A proline, held in a short glycine-flanked loop, is the landmark of this site on a bacterial DUF4440 domain-containing protein. A 64-residue minibinder lays two helices against that loop and reaches neighbouring strands with a loop of its own.

The target sequence: MQQTDLAPDRTQDIQTLEDLNRHYVRSAEQSDAAWYQEHLAEDFLSSHRDGSIVDRAGFLQRISGPYPGTNLQAVDVQIRLVGELALIHAGFRYKSLDGKWGSGRYTDIYARRQQRWLCVSAHFNRF

The starting binder: MKLTKEQRKEAIAIIRQKQKDNGVDLRTADDLSIPVAADTFHEIKAIYGELLTREEFLELLIEA

The predicted pose of the binder on its target:
């Protein structure tokens, strides 16, 4: 029995995006720039609370430095498929080196390009 | 290989100056401190190369 076009493709996409979200979060904590080199789109932009916009090269430089925290976890993850785009809405929690817990939220946008999901946009802030 | 005791003192001095110049505590993982921590890591890495690991830099942040 082949499940085509309606349920299996969306189920596979959701599972793929869940895996991508886990790797994104793990790669931020571990400063794994190689993962981002593979999964950020060439036209990637990230919006930041300080009013700046960081492009792919700037984001890669920033993430290649060590994350000053531990226990970085995504929580309350909701994935929405909108045509060839996927939006990942999530909260996150972390422990800073000063021993205090922090939190924030993010929205990442992935686009299907050449049969791959690539991150084209990120927006996040810490509370 | 690891930084020598003297090299660690030099790296901590750089960290302390960056914290002072930017008005941040690099031990906090907030939106203001993370970019400064990344810049500080790369500055120290440019001086000491392979002697500075990610784990050692985090230890220096705690010590500073």
């Amino acid at each position: 029995m082949q499940q085509t076009d309606l349920a299996p493709d969306r189920t596979q996409d959701i599972q793929t995006l869940e895996d991508l979200n886990r790797h994104y979060v793990r790669s931020a904590e571990q400063s794994d720039a190689a993962w981002y080199q593979e999964h950020l789109a060439e036209d990637f932009l990230s919006s930041h609370r300080d009013g700046s916009i960081v492009d792919r090269a700037g984001f890669l430089q920033r993430i290649s430095g060590p994350y000053p925290g531990t226990n970085l976890q995504a929580v309350d993850v909701q994935i929405r498929l909108v045509g060839e785009l996927a939006l990942i809405h999530a909260g996150f929690r972390y422990k800073s080196l000063d021993g205090k817990w922090g939190s924030g939220r993010y929205t990442d946008i992935y686009a299907r390009r050449q049969q791959r999901w690539l991150c084209v946009s990120a927006h996040f802030n810490r509370f | 290989m690891k930084l020598t005791k003297e090299q660690r003192k030099e790296a901590i001095a750089i960290i302390r100056q960056k914290q002072k110049d930017n008005g941040v505590d690099l031990r906090t993982a907030d939106d203001l401190s993370i970019p400064v921590a990344a810049d500080t890591f790369h500055e120290i890495k440019a001086i000491y190369g392979e002697l500075l690991t990610r784990e050692e830099f985090l230890e220096l942040l705690i010590e500073a």

The landmark is the target's P66. All structures here are computed, and every effect on binding reflects a model's judgement of the interface, not a measurement. Each trial mutates the binder and is compared with the reference, the best design so far, initially the starting binder.

What does R54→K do in the third helix, where arginine touches the target's Q30 and P66 and hydrogen-bonds to its E29 backbone? Predicted binding is about the same, and the reference stands. Lysine gives up E29 and Q30 but meets the target's S31 and keeps P66, suggesting that either long, basic side chain serves.

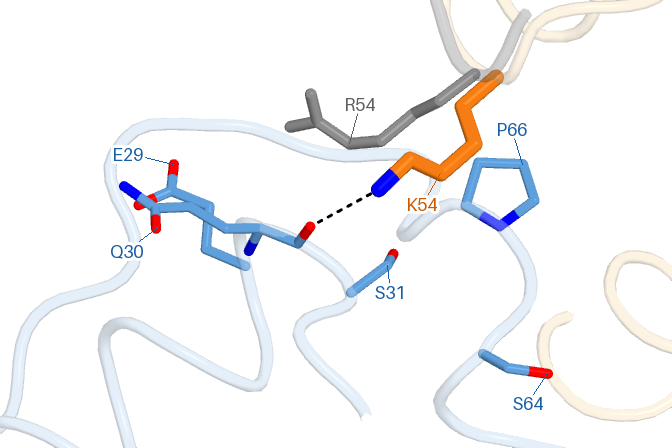
R54→K near the target's E29, S31 and P66, with the old side chain gray, the new one orange and the target blue. The close-ups each come from a single predicted structure, whose polar contacts are dashed; the text follows the consensus of the predictions, so the two can differ.

How do H42→Y and L58→I fare, when the second helix's histidine hydrogen-bonds to the target's Q61 and S64, and the third helix's leucine rests on P66? They leave predicted binding essentially level and are not kept. Tyrosine trades S64 for the target's G65 backbone, while isoleucine adds its P68 and L97. Contacts shift elsewhere too, and gains may offset losses.

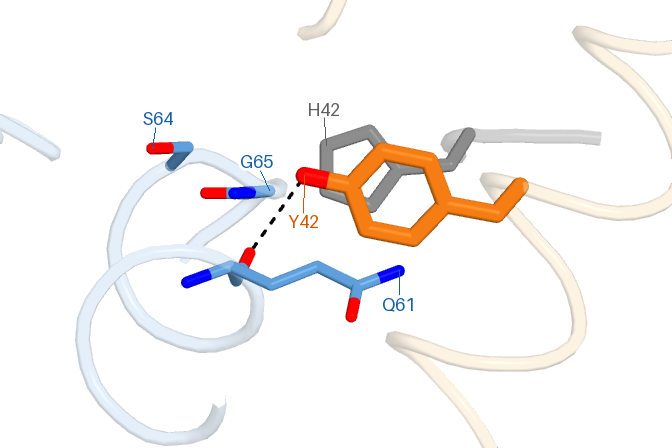
H42→Y beside the target's Q61, S64 and G65.

What about R27→K, in the binder loop that pairs backbones with the target's L97, plus F41→W, whose second-helix ring covers the target's G65 and P66? Predicted binding is stronger, and this becomes the reference. Both residues keep the same partners, so the contacts do not explain the gain. Tryptophan's broader face may suit the glycine and proline, but its effect is not isolated.

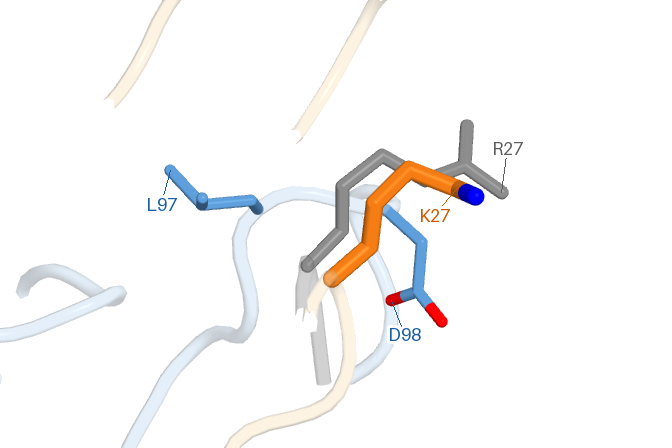
R27→K beside the target's L97 and D98.

Can the third helix take R54→F and F57→W? Both old residues touch the target's P66, and arginine now hydrogen-bonds to its S31 and S64. The pair weakens predicted binding and is dropped. Both rings reach P66, but phenylalanine cannot make arginine's hydrogen bonds, and the binder's L58 slips off the proline. Either loss could contribute.

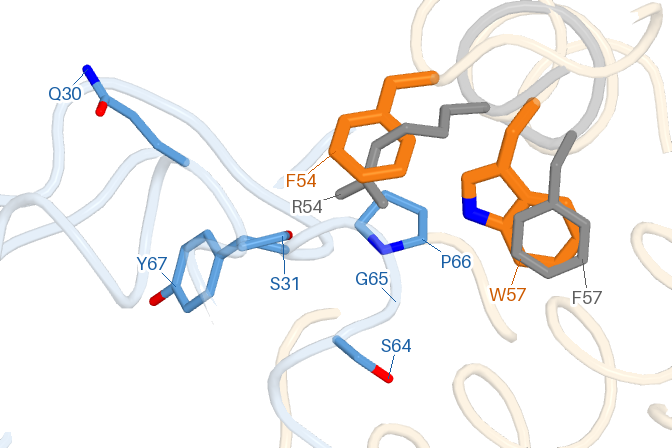
R54→F and F57→W around the target's S31, S64 and P66.

What follows from L58→P, replacing a leucine that lies against the target's P66? Predicted binding is far weaker, and the model cannot place the binder reliably. Proline lacks the backbone NH a helix needs, so it probably distorts the third helix.

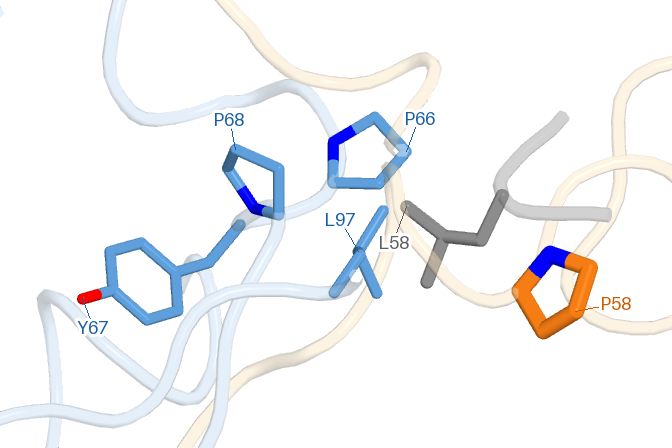
L58→P, laid onto the earlier pose, near the target's P66, P68 and L97.

Does it matter if L52→N, at a loop position with no lasting target contact, accompanies R54→K beside the target's S31, S64 and P66? Predicted binding hardly moves, so the reference stays. Asparagine also stays clear of the target, and lysine keeps all three partners, again an apparently adequate substitute.

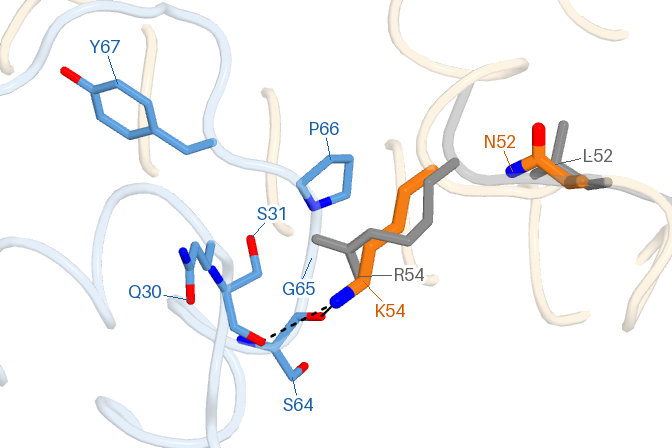
R54→K and L52→N, with the target's S31, S64 and P66.

What happens with K27→L and the third helix's L61→D, where both old side chains lean on the target's L97? The result is much weaker predicted binding, without a dependable pose. Putting a charged carboxylate against leucine is a plausible cause, though the loop mutation may share the blame.

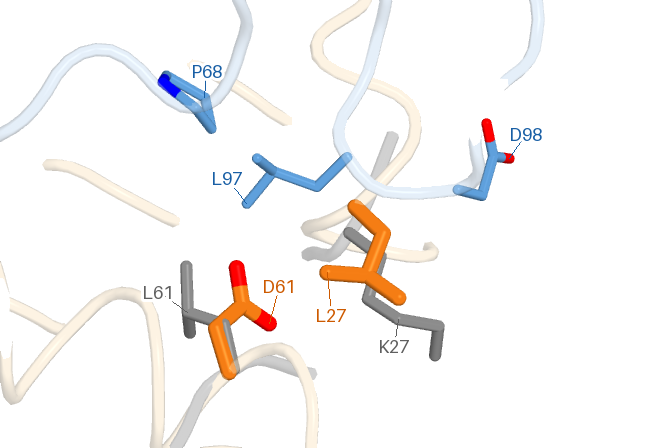
K27→L and L61→D near the target's P68, L97 and D98.

How does the site respond to A29→L and A38→W? The loop alanine nestles against the target's P68, Y94 and S96, and the second-helix alanine against its R62. Predicted binding becomes far weaker, and no clear placement emerges. Tryptophan may crowd R62, or branched leucine may fit the loop poorly; the trial cannot tell which.

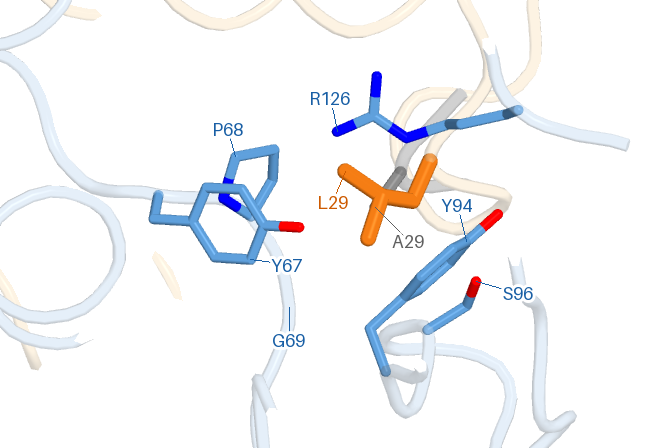
A29→L among the target's Y67, P68, Y94 and R126.

What comes of R54→S and L61→Y, replacing the arginine bonded to the target's S31 and S64 and the leucine against its L97? Weaker predicted binding rules the pair out. Serine keeps only P66, and tyrosine merely grazes L97. These losses seem to outweigh a new salt bridge from the binder's D31 to the target's R49.

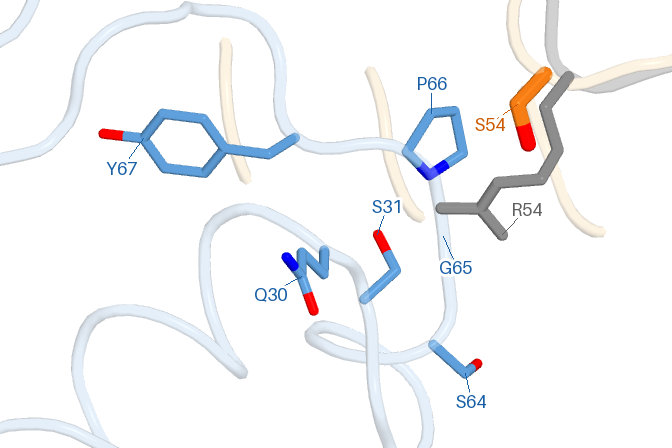
R54→S near the target's S31, S64 and P66.

What do T28→K and A29→Q bring to the binder loop, where threonine brushes the target's S96 and D98 and alanine meets its P68, Y94 and S96? They strengthen predicted binding and enter the reference. Lysine remains peripheral, while glutamine hydrogen-bonds to the target's Y67, R126 and P68 backbone. Its polar tip is the likelier contributor, although neither mutation is tried alone.

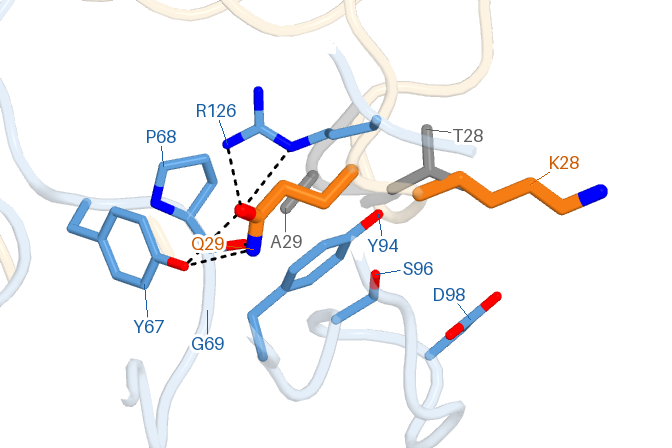
A29→Q and T28→K, with the target's Y67, P68, Y94, S96 and R126.

And A37→S, at a second-helix position with no regular contact, together with R54→K, where arginine meets the target's S64 backbone and P66? Predicted binding comes out stronger, and both are carried forward. Lysine reproduces arginine's contacts and serine only skims the target's P68, leaving the gain unexplained. Lysine's earlier neutral showings caution against crediting it alone.

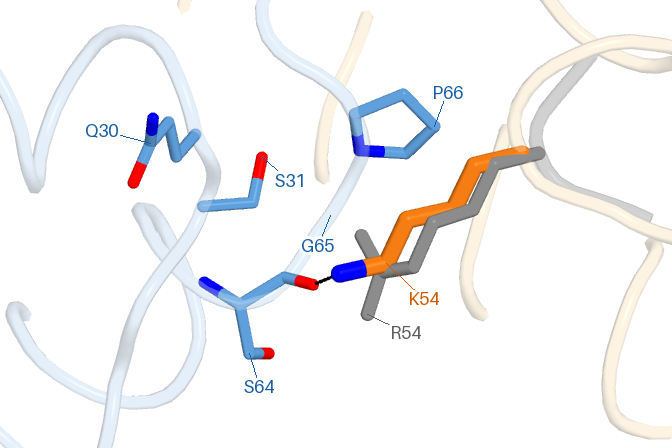
R54→K beside the target's S31, S64 and P66.

Can the second helix exchange its contacts through I34→E and W41→M? Isoleucine lies against the target's P68 and R126, and tryptophan over its G65 and P66. Predicted binding is far weaker, with no trustworthy pose. Charge replaces one hydrophobic contact and a flexible chain replaces a flat ring, probably loosening the hold on the target's prolines.

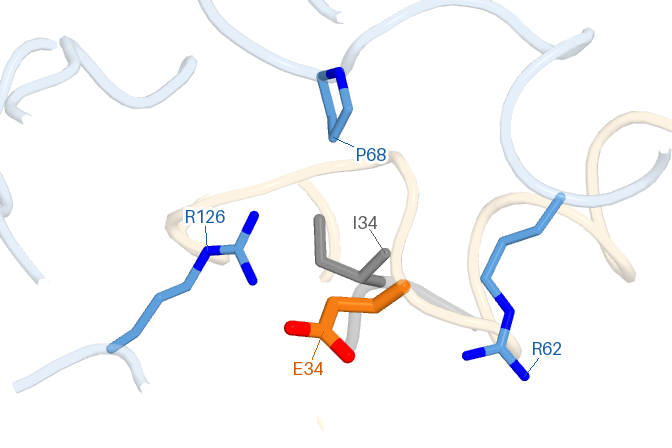
I34→E, laid onto the earlier pose, near the target's R62, P68 and R126.

What of L26→H in the loop and L32→F in the second helix, where the first leucine grazes the target's P68 and L97 and the second its D50? This pair makes predicted binding much weaker. Histidine just brushes P68, while phenylalanine settles among the target's Y24, V25, L72, F92, Y106 and F124, and the binder's I34 loses R126. The ring may draw the binder into a less favorable pose despite its new contacts.

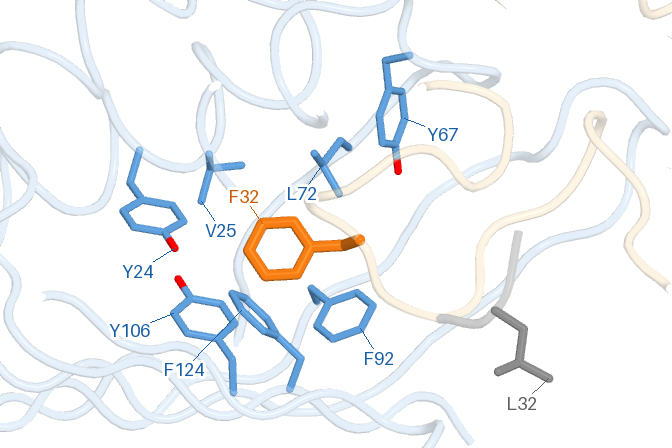
L32→F among the target's Y24, F92, Y106 and F124, with the old binder laid onto the new pose.

What does P35→A change, where a second-helix proline presses on the target's R62? Predicted binding is stronger, and alanine joins the reference. It scarcely reaches R62, but the binder's D31 gains hydrogen bonds to the target's R49 and D50 backbone, despite nearing D50's like charge. The binder's Q29 loses its bonds to S96 and R126. Restoring a backbone NH may let the helix settle better.

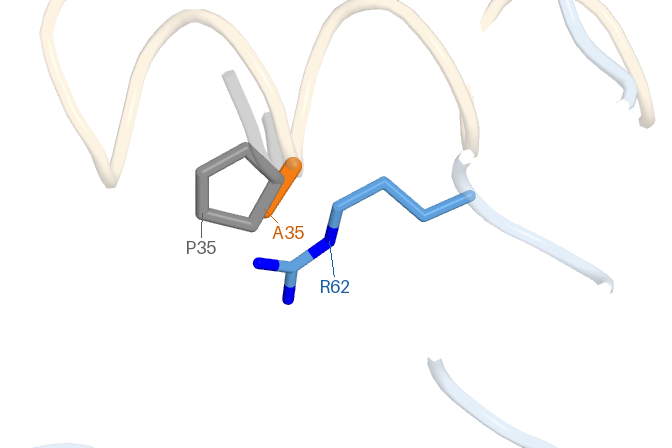
P35→A beside the target's R62.

How do I34→N and L61→Y behave, replacing hydrophobic contacts with the target's P68 and L97 respectively? With far weaker predicted binding and no settled pose, they are discarded. Tyrosine at 61 still allowed a pose earlier, which casts suspicion on the polar asparagine, although the reference has since changed.

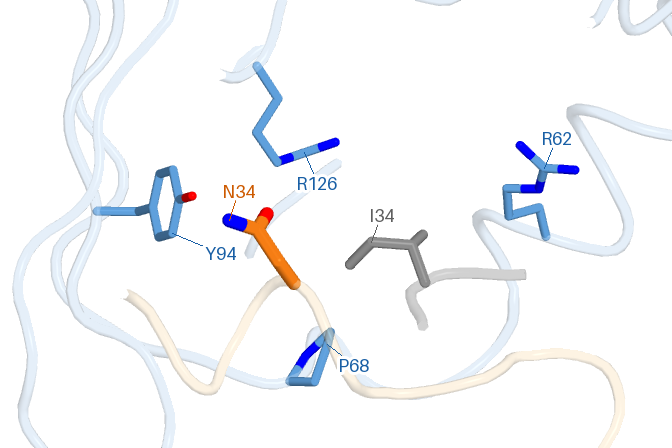
I34→N, laid onto the earlier pose, near the target's P68 and R126.

What results from Q29→N and K54→N, when glutamine bonds to the target's Y67, P68 and Y94 and lysine rests on its S31 and P66? Predicted binding is much weaker. Asparagine 29 keeps those hydrogen bonds and adds the target's R126, but both it and the binder's I34 stop packing against P68, and asparagine 54 loses S31. The shorter side chains probably sacrifice packing that hydrogen bonds cannot replace.

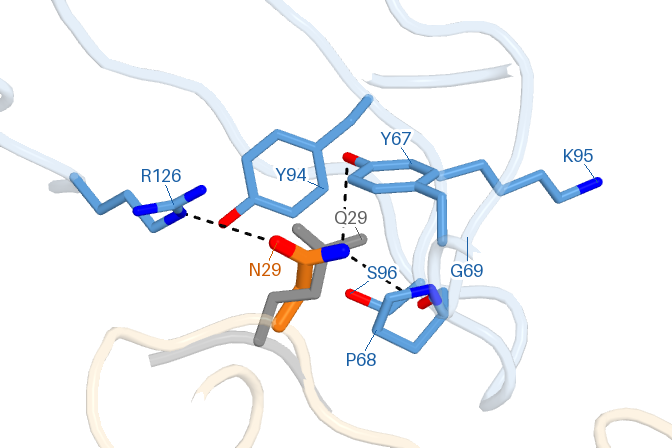
Q29→N among the target's Y67, P68, Y94 and R126.

The best design overall carries R27→K, T28→K, A29→Q, P35→A, A37→S, F41→W and R54→K. Its interface is modelled with confidence, and its predicted binding is far stronger than the starting binder's.

Its sequence: MKLTKEQRKEAIAIIRQKQKDNGVDLKKQDDLSIAVSADTWHEIKAIYGELLTKEEFLELLIEA

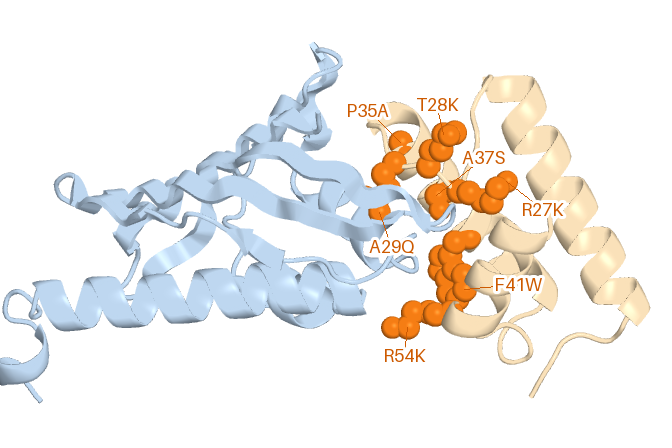
The final complex, with the target pale blue, the binder pale orange and side chains that differ from the start as orange spheres.

The predictions favor a binder that covers the target's prolines with nonpolar surface: aromatics at binder positions 41 and 57 and an aliphatic residue at 58 over P66, and isoleucine at 34 against P68. The binder's L61 and I62 cover the target's L97, while position 27 pairs with its backbone. Around this core, they favor glutamine at 29 reaching the target's Y67 and P68, aspartate at 31 forming a salt bridge with R126, a hydrogen-bonding ring at 42 beside Q61, lysine or arginine at 54, and alanine over proline at 35.

They argue most directly against proline at 58. More tentatively, since these mutations come in pairs, they disfavor polar residues at 34, aspartate or tyrosine at 61, bulky rings at 32 or 38, leucine or asparagine at 29, and short or aromatic side chains at 54.